Scientist: The binder covers a helical patch and neighbouring strands on a DYW domain-containing protein from Pentapetalae.

The target is: MEKIRDAGAYVSMSNIYAATGQWERVGKVKKAMRERGIRKVTAYSWVEINHKTHVFTVNDKSHPESAKIMNKIDTLAKEMEKEGYKPDISCALHNEDEEIKVESLKYHSERLAIAFALIGTPEGSPIVVMKNLRACTDCHAAIKVITKIVGREIIVRDSSRFHHFRDGLCSCGDFW

The starting design, a 63-residue minibinder, is: PSEEELNRRLRPIMERMQRILREKPEYEERFNEFMELVSEADNEDFEILLDIMEEILELIENQ

The predicted pose of the binder on its target:
């Protein structure tokens, strides 16, 4: 019985050394990417619900609950309009198809993650969303309005800081 | 592979990473660096990074 525990500890140490070599491979890929100088930037947002991580990108329809998520977003959008929310047009319009950019704004990754969390968590519980990039101005304004509508605290950790949204306000004071 | 297929592969990898972080928070910095690289990668580099991360996760999970 005790020999099994000792063997498990030995295997764990060996696997730590092997993983170091694989992290070095990640570093070599990073170096090659930097030397090529071409960079793609994709926004991801994720939530952990019931010990499971759910990852979203813009206009992501691949989630098993996609139909419910999209319905929640549409319902919130109508309620946000009644609250006087106006999309931040200054963020949206550059050298791209305007219809694609407008749809992209409506279904940003953090909006999908928040909608899913609203569906999948008990009423009154705080929602925590992670994002790999800085939250855009439009989504920041939208999330403030969403907290007024749903009456819940929403916490977003983006690349710059934690944002605590509650009752239409953010802890960052609109500076991030 | 298409970006959609690569994102589909990424989802279970993220679930495994978050599970590991609950018991082994020392991996947080490296996992964040991985996510940054994935966000910058074209599809060829994206696939390579996913292959490497699956090997890393297997090794960590067998510790």
């Amino acid at each position: 019985m005790e020999k099994i525990r000792d063997a498990g500890a030995y295997v764990s140490m060996s696997n730590i050394y092997a993983a170091t070599g694989q992290w070095e491979r990640v570093g070599k890929v990073k170096k090659a990417m930097r030397e090529r100088g071409i960079r793609k930037v994709t926004a991801y947002s994720w939530v952990e619900i019931n010990h499971k991580t759910h990852v979203f990108t813009v206009n992501d329809k691949s989630h098993p609950e996609s139909a419910k998520i999209m319905n929640k977003i549409d319902t919130l959008a109508k309620e946000m309009e009644k609250e006087g929310y106006k999309p931040d047009i200054s963020c949206a319009l550059h050298n791209e198809d305007e219809e694609i950019k407008v749809e992209s704004l409506k279904y940003h990754s953090e909006r999908l993650a928040i909608a899913f969390a609203l569906i999948g968590t008990p009423e009154g519980s705080p929602i925590v969303v992670m994002k790999n990039l800085r939250a855009c101005t439009d989504c920041h304004a939208a999330i403030k309005v969403i907290t007024k509508i749903v009456g819940r605290e929403i916490i977003v950790r983006d690349s710059s800081r934690f944002h605590h949204f509650r009752d239409g306000l953010c802890s960052c004071g609109d500076f991030w | 592979p298409s970006e959609e297929e690569l994102n589909r592969r990424l989802r279970p990898i993220m679930e495994r990473m978050q599970r590991i972080l609950r018991e082994k928070p020392e991996y947080e910095e490296r996992f964040n660096e991985f996510m940054e690289l994935v966000s910058e990668a074209d599809n060829e580099d994206f696939e390579i990074l996913l292959d490497i991360m699956e090997e890393i996760l297997e090794l960590i999970e067998n510790q």

Colleague: Its first helix lies along the target's strands, its third meets the helical patch, and its second touches both. All structures and binding outcomes here are computed estimates, with nothing measured.

Scientist: Take that design as the template, our best so far. Is Q18E/E28Q/E36D a poorer binder?

Colleague: Yes, far poorer in prediction, with no reliable pose. In the template, Gln18 rests against target Thr53, while Glu28 and Glu36 contribute little contact. A new negative charge near target Glu48 could be unfavorable, but the mutations aren't separated.

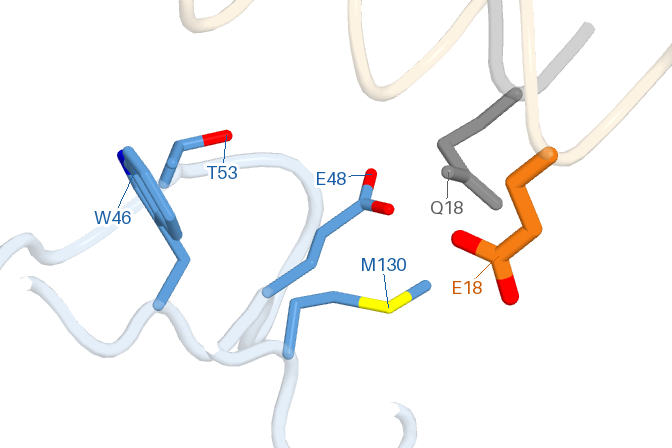
Q18E near target Trp46, Glu48 and Thr53, with the old side chain gray, the new one orange and target residues blue. The close-ups each come from a single predicted structure, whose polar contacts are dashed; a bond that most other predictions lack is treated as absent in the text.

Scientist: Would A41L hurt the binder's grip?

Colleague: Yes, predicted binding weakens sharply, and the pose becomes uncertain. Ala41, in a binder loop, nestles against target Met33, probably without room for leucine.

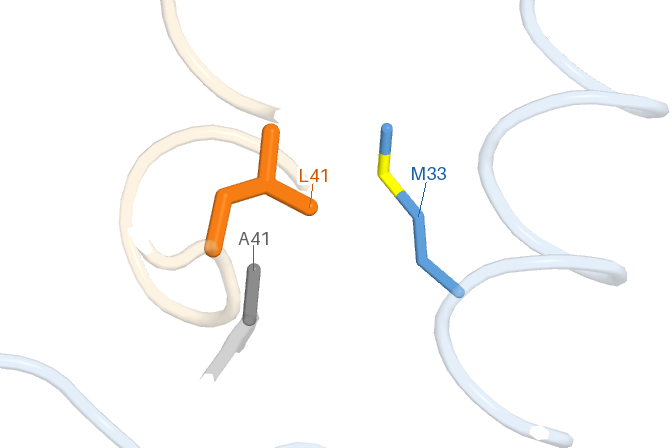
A41L beside target Met33.

Scientist: Does binding rise after N7Q/Q18T/R30K/D45Y?

Colleague: No, the prediction stays flat, so the template stands. Tyr45 trades a salt bridge with target Arg36 for a hydrogen bond and broader packing. Gln7 loses the hydrogen bond to target Tyr44, Thr18 gains one to target Thr53, and Lys30 still meets target Trp23. Gains and losses may cancel.

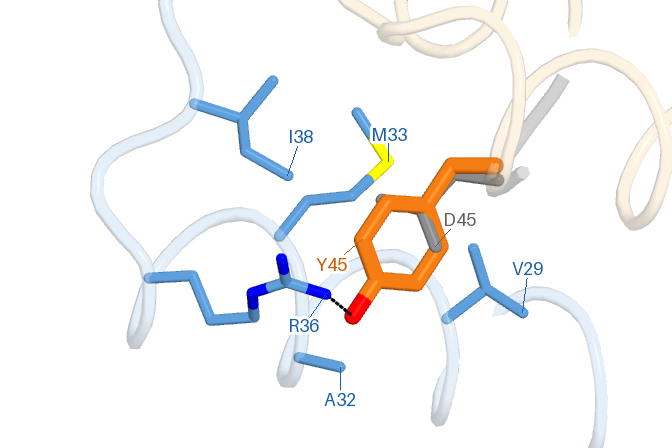
D45Y among target Val29, Met33, Arg36 and Ile38.

Scientist: Is the N32Q candidate a poorer binder?

Colleague: No, it's predicted to be equivalent, and isn't kept. Neither amide, on the second helix, makes a lasting target contact.

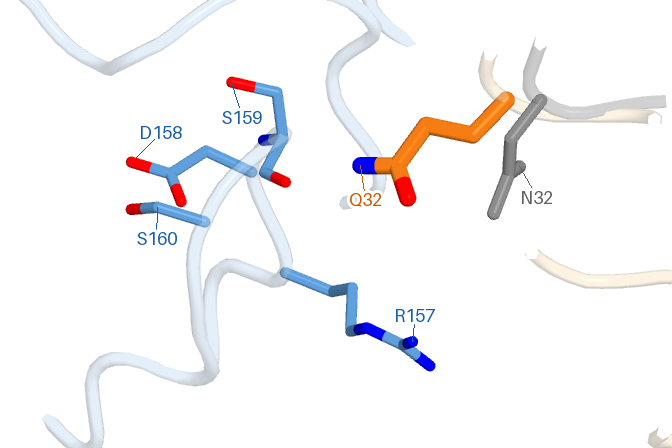
N32Q near target Arg157 and Ser159.

Scientist: Would M14S/R30L/M53Y loosen the grip?

Colleague: Yes, the expected loss is large, leaving no dependable pose. The template's Met14 covers target Trp46 and Val55, while Arg30 and Met53 flank target Trp23. Serine would leave hydrophobic surface uncovered, though any of these mutations could be responsible.

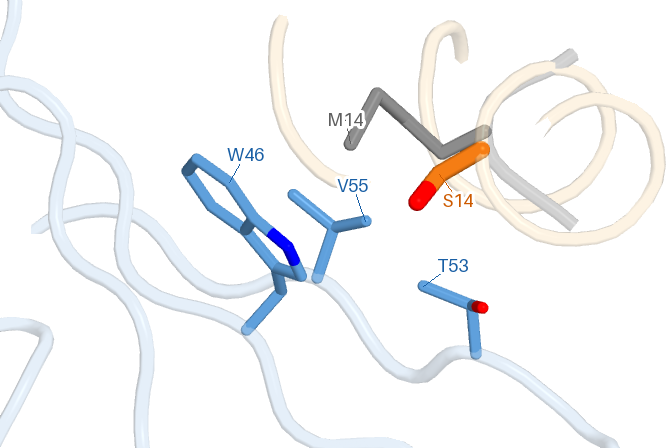
M14S laid onto the template's pose, with target Trp46, Thr53 and Val55.

Scientist: Does binding rise with L10V?

Colleague: No, it's predicted to fall, and the placement is unsure. Leu10, on the first helix, leans on target Tyr44. Valine may be too short to reach, and suits helices less well.

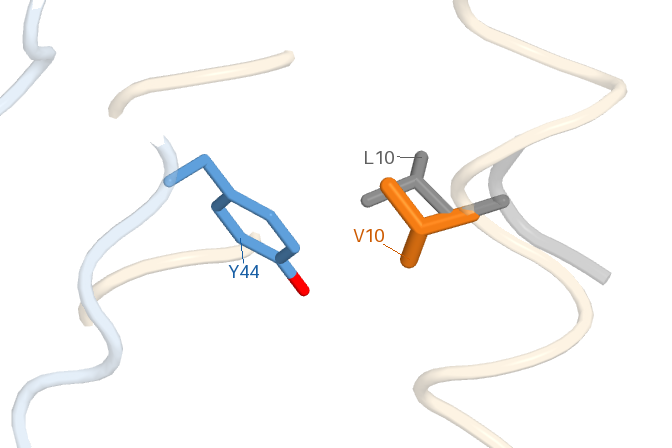
L10V beside target Tyr44.

Scientist: Is S39T/E40L a poorer binder?

Colleague: Yes, poorer as modelled, with no settled pose. Ending the second helix, Ser39 and Glu40 form backbone hydrogen bonds with target Thr42 and Lys40, respectively. Branched threonine might disturb that pairing, and leucine can't keep Glu40's salt bridges to target Arg34 and Arg39.

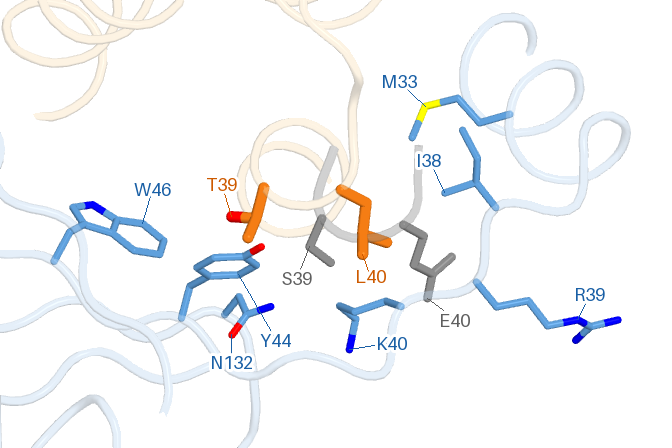
S39T and E40L near target Arg39, Lys40 and Tyr44.

Scientist: Would R11M/S39Q/I52K hurt the grip?

Colleague: Yes, severely, by prediction, and no trustworthy pose emerges. Methionine can't replace Arg11's salt bridge to target Asp60, and glutamine adds bulk at the backbone pairing. Lysine puts positive charge where Ile52 meets target Arg25 and Val26. Each is a plausible cause.

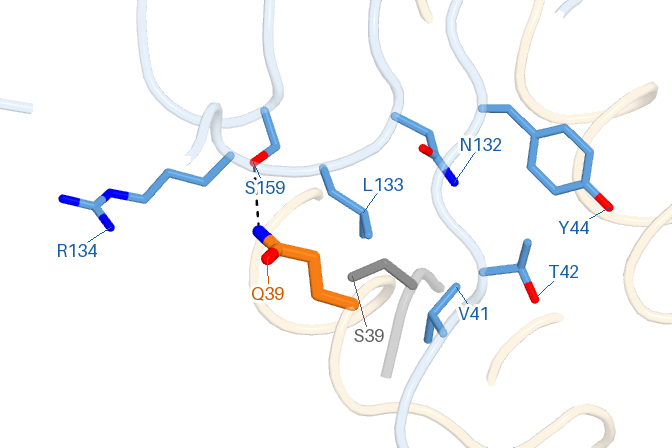
S39Q near target Thr42, Tyr44 and Asn132.

Scientist: Does binding rise after F31K?

Colleague: Yes, predicted binding rises, making this the template. Phe31 sits against target Trp23, whereas lysine only grazes target Trp46, which hardly explains the gain. Neighbours may matter more: binder Tyr27 now meets Trp23, and binder Glu36 pairs with target Arg34.

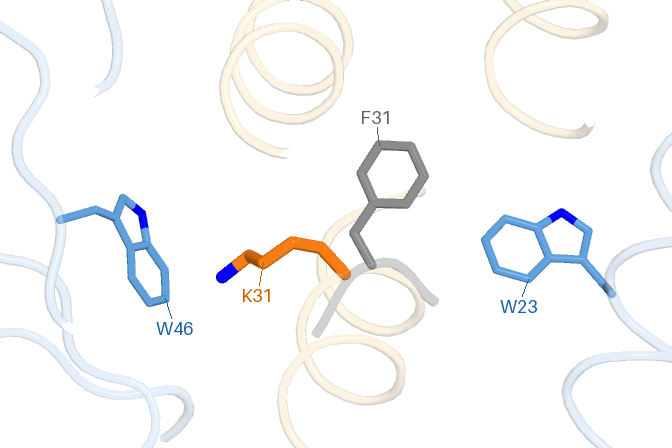
F31K with target Trp23 and Trp46.

Scientist: Is R30G/S39A/L59Y poorer than that template?

Colleague: Yes, it's expected to be much poorer, with an unresolved pose. Glycine removes Arg30's contact with target Trp23, and alanine drops Ser39's hydroxyl. Tyrosine may crowd target Ala18 and Ala19, where Leu59 lies. The blame can't be apportioned.

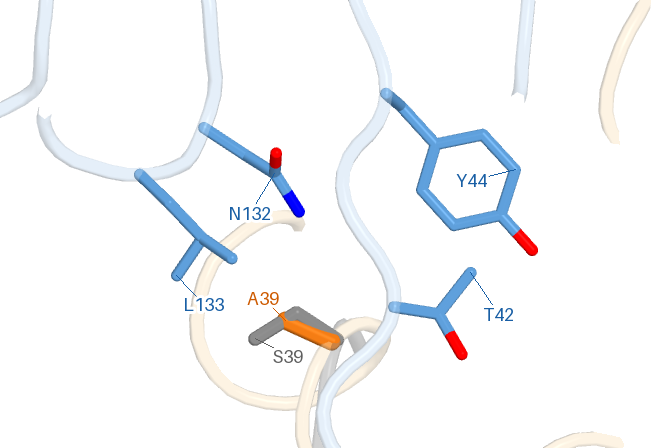
S39A near target Thr42, Tyr44 and Asn132.

Scientist: Would R30K/N32Q/S39G/L59A weaken the grip?

Colleague: No, it improves the modelled grip and becomes the template. Gln32 now reaches target Trp46 and Arg157 and hydrogen-bonds to target Lys131's backbone. Gly39 retains the backbone bond to target Thr42, Lys30 stays on target Trp23, and Ala59 gives up most of leucine's contact. Since N32Q alone is neutral earlier, its new reach may depend on the other changes.

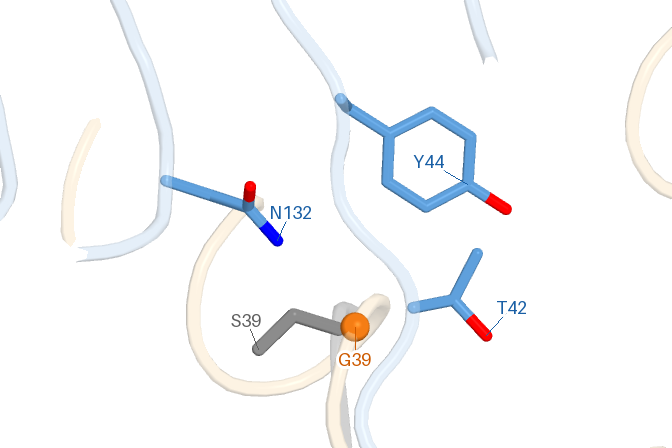
S39G near target Thr42, Tyr44 and Asn132.

Scientist: Does binding rise with F46Q/E55I/I56E?

Colleague: No, the prediction falls steeply, without a credible pose. On the third helix, Glu55's salt bridge to target Arg25 is forfeited, and a charge replaces Ile56 against target Gln22 and Trp23. Phe46 only brushes the target, but might support the binder's fold.

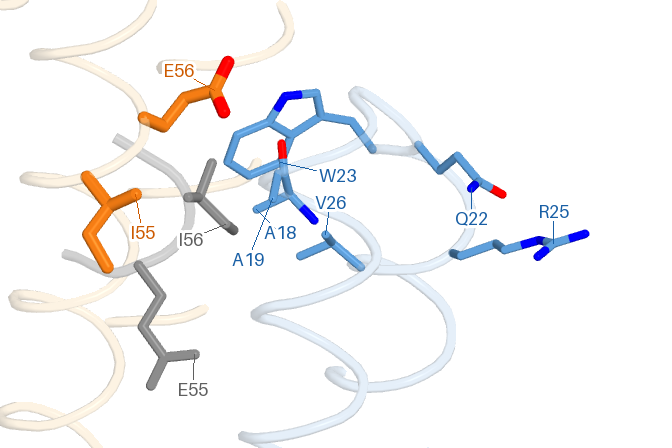
E55I and I56E facing target Gln22, Trp23 and Arg25.

Scientist: Is E15Q/K24M a poorer binder?

Colleague: No, it's a better one in prediction, and the new template. Gln15 keeps glutamate's hydrogen bond to target Thr53's backbone, adds one to target His51's backbone and touches target Lys52. An amide can donate as well as accept hydrogen bonds, which may help. Position 24 has no lasting target contact either way, though an indirect effect remains possible.

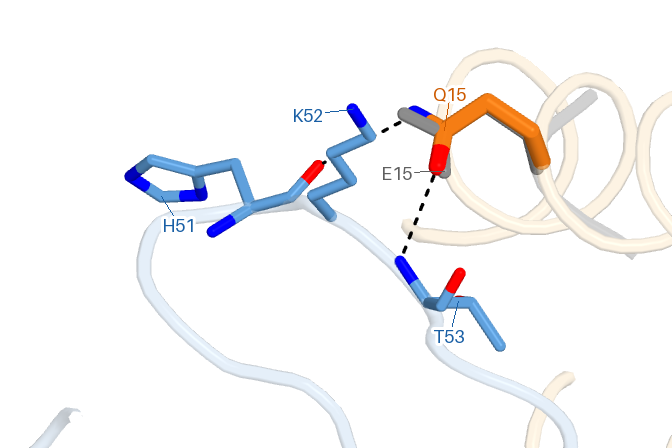
E15Q beside target His51, Lys52 and Thr53.

Scientist: Would Y27E hurt the grip?

Colleague: Yes, predicted binding weakens. Tyr27, on the second helix, hydrogen-bonds to target Glu48, while glutamate finds no stable partner. Losing that bond probably matters in this template.

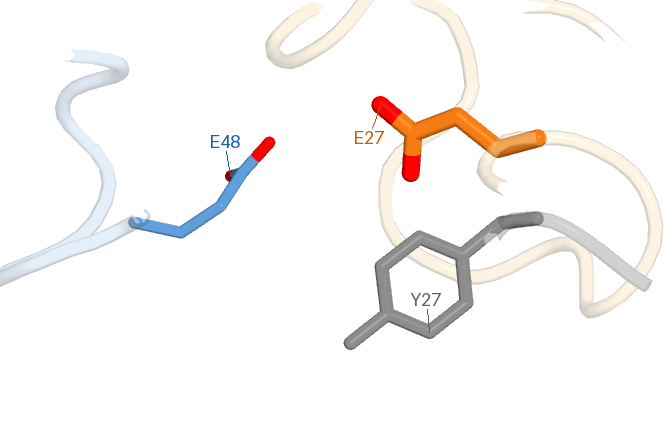
Y27E near target Glu48.

Scientist: Does binding rise after L10F/K30G/Q32N/E40V?

Colleague: No, computed binding falls. Phe10 still meets target Tyr44, but Gly30 nearly leaves target Trp23. The shorter Asn32 shifts to target Ser159, losing the bond to target Lys131. Val40 exchanges salt bridges and a backbone bond for contact with target Met33 and Ile38. No single cause is isolated.

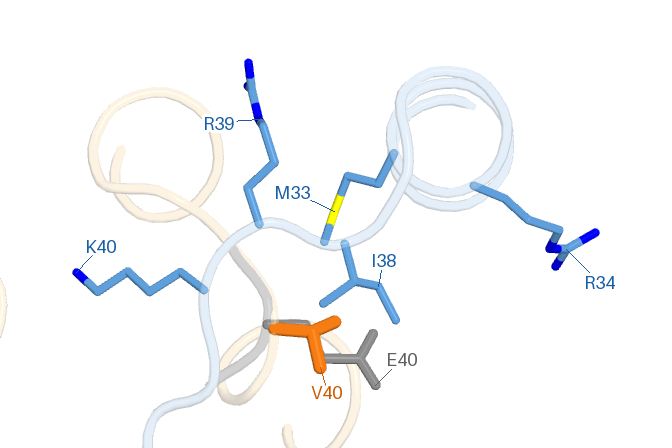
E40V among target Met33, Arg34, Ile38 and Arg39.

Scientist: Is R22L a poorer binder?

Colleague: No, it's modelled as equivalent, so the template stays. Here Arg22, on the first helix, merely skims target Glu48 and His51, and leucine skims His51, so little seems at stake.

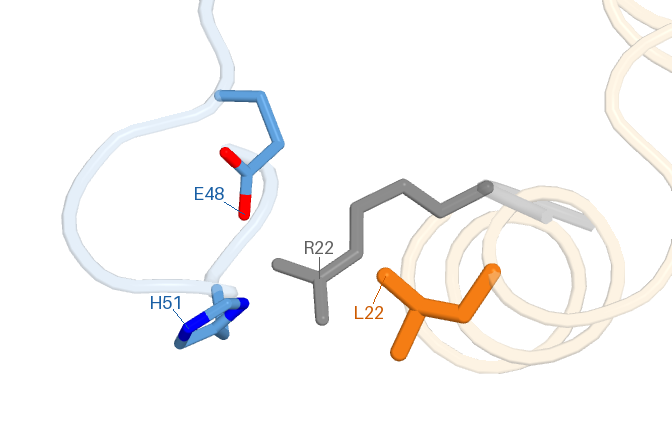
R22L near target Glu48 and His51.

Scientist: Would Y27E/K31F/E40G hurt the grip?

Colleague: No, the predicted grip improves, and this candidate is kept. Phe31 returns to target Trp23, while Gly40 gives up the salt bridges to target Arg34 and Arg39. Glu27 again loses the bond to target Glu48, but binder Arg22 now pairs with Glu48, and binder Gln18 hydrogen-bonds to target Trp46. These may compensate. Y27E alone lowers the prediction and F31K earlier raises it, so context appears to matter.

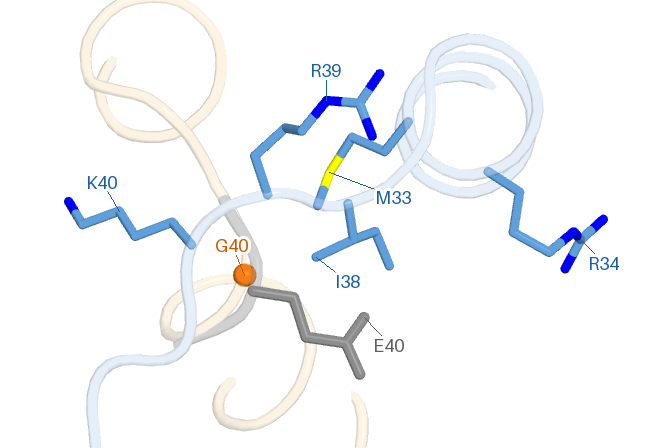
E40G near target Met33, Arg34, Arg39 and Lys40.

Scientist: Which design is best overall?

Colleague: That last candidate, predicted to bind far better than the start, with a confidently modelled interface. Its net mutations are E15Q/K24M/Y27E/R30K/N32Q/S39G/E40G/L59A.

Its sequence is: PSEEELNRRLRPIMQRMQRILREMPEEEEKFQEFMELVGGADNEDFEILLDIMEEILEAIENQ

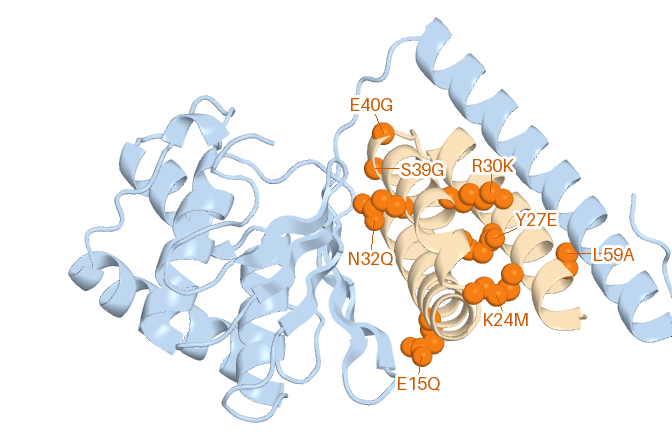
The final complex, with the target pale blue, the binder pale orange and side chains differing from the start as orange spheres.

Scientist: What does this target want from a binder?

Colleague: The predictions favor hydrophobic cover on its aromatic residues: binder Leu10, Met14, Met35 and Val38 over target Tyr44 and Trp46, and binder Phe31, Met53 and Ile56 around target Trp23, although position 31 also accepts lysine. The long side chain of binder Lys30 joins that patch.

Around these, they favor polar partners: binder Arg11 for target Asp60, Arg22 for target Glu48 and Asp45 for target Arg36, though the last two appear replaceable. Glutamines at binder positions 15 and 32 reach the target's backbone. Where the second helix ends, small residues are preferred: Gly39, Gly40 and Ala41.

The clearest things to avoid are leucine at binder position 41, valine at 10 and an uncompensated loss of Tyr27's hydrogen bond. Bulk at 39, glycine at 30, serine at 14 and charges at 52 or 56 also look unfavorable, but that evidence comes only from combined mutations.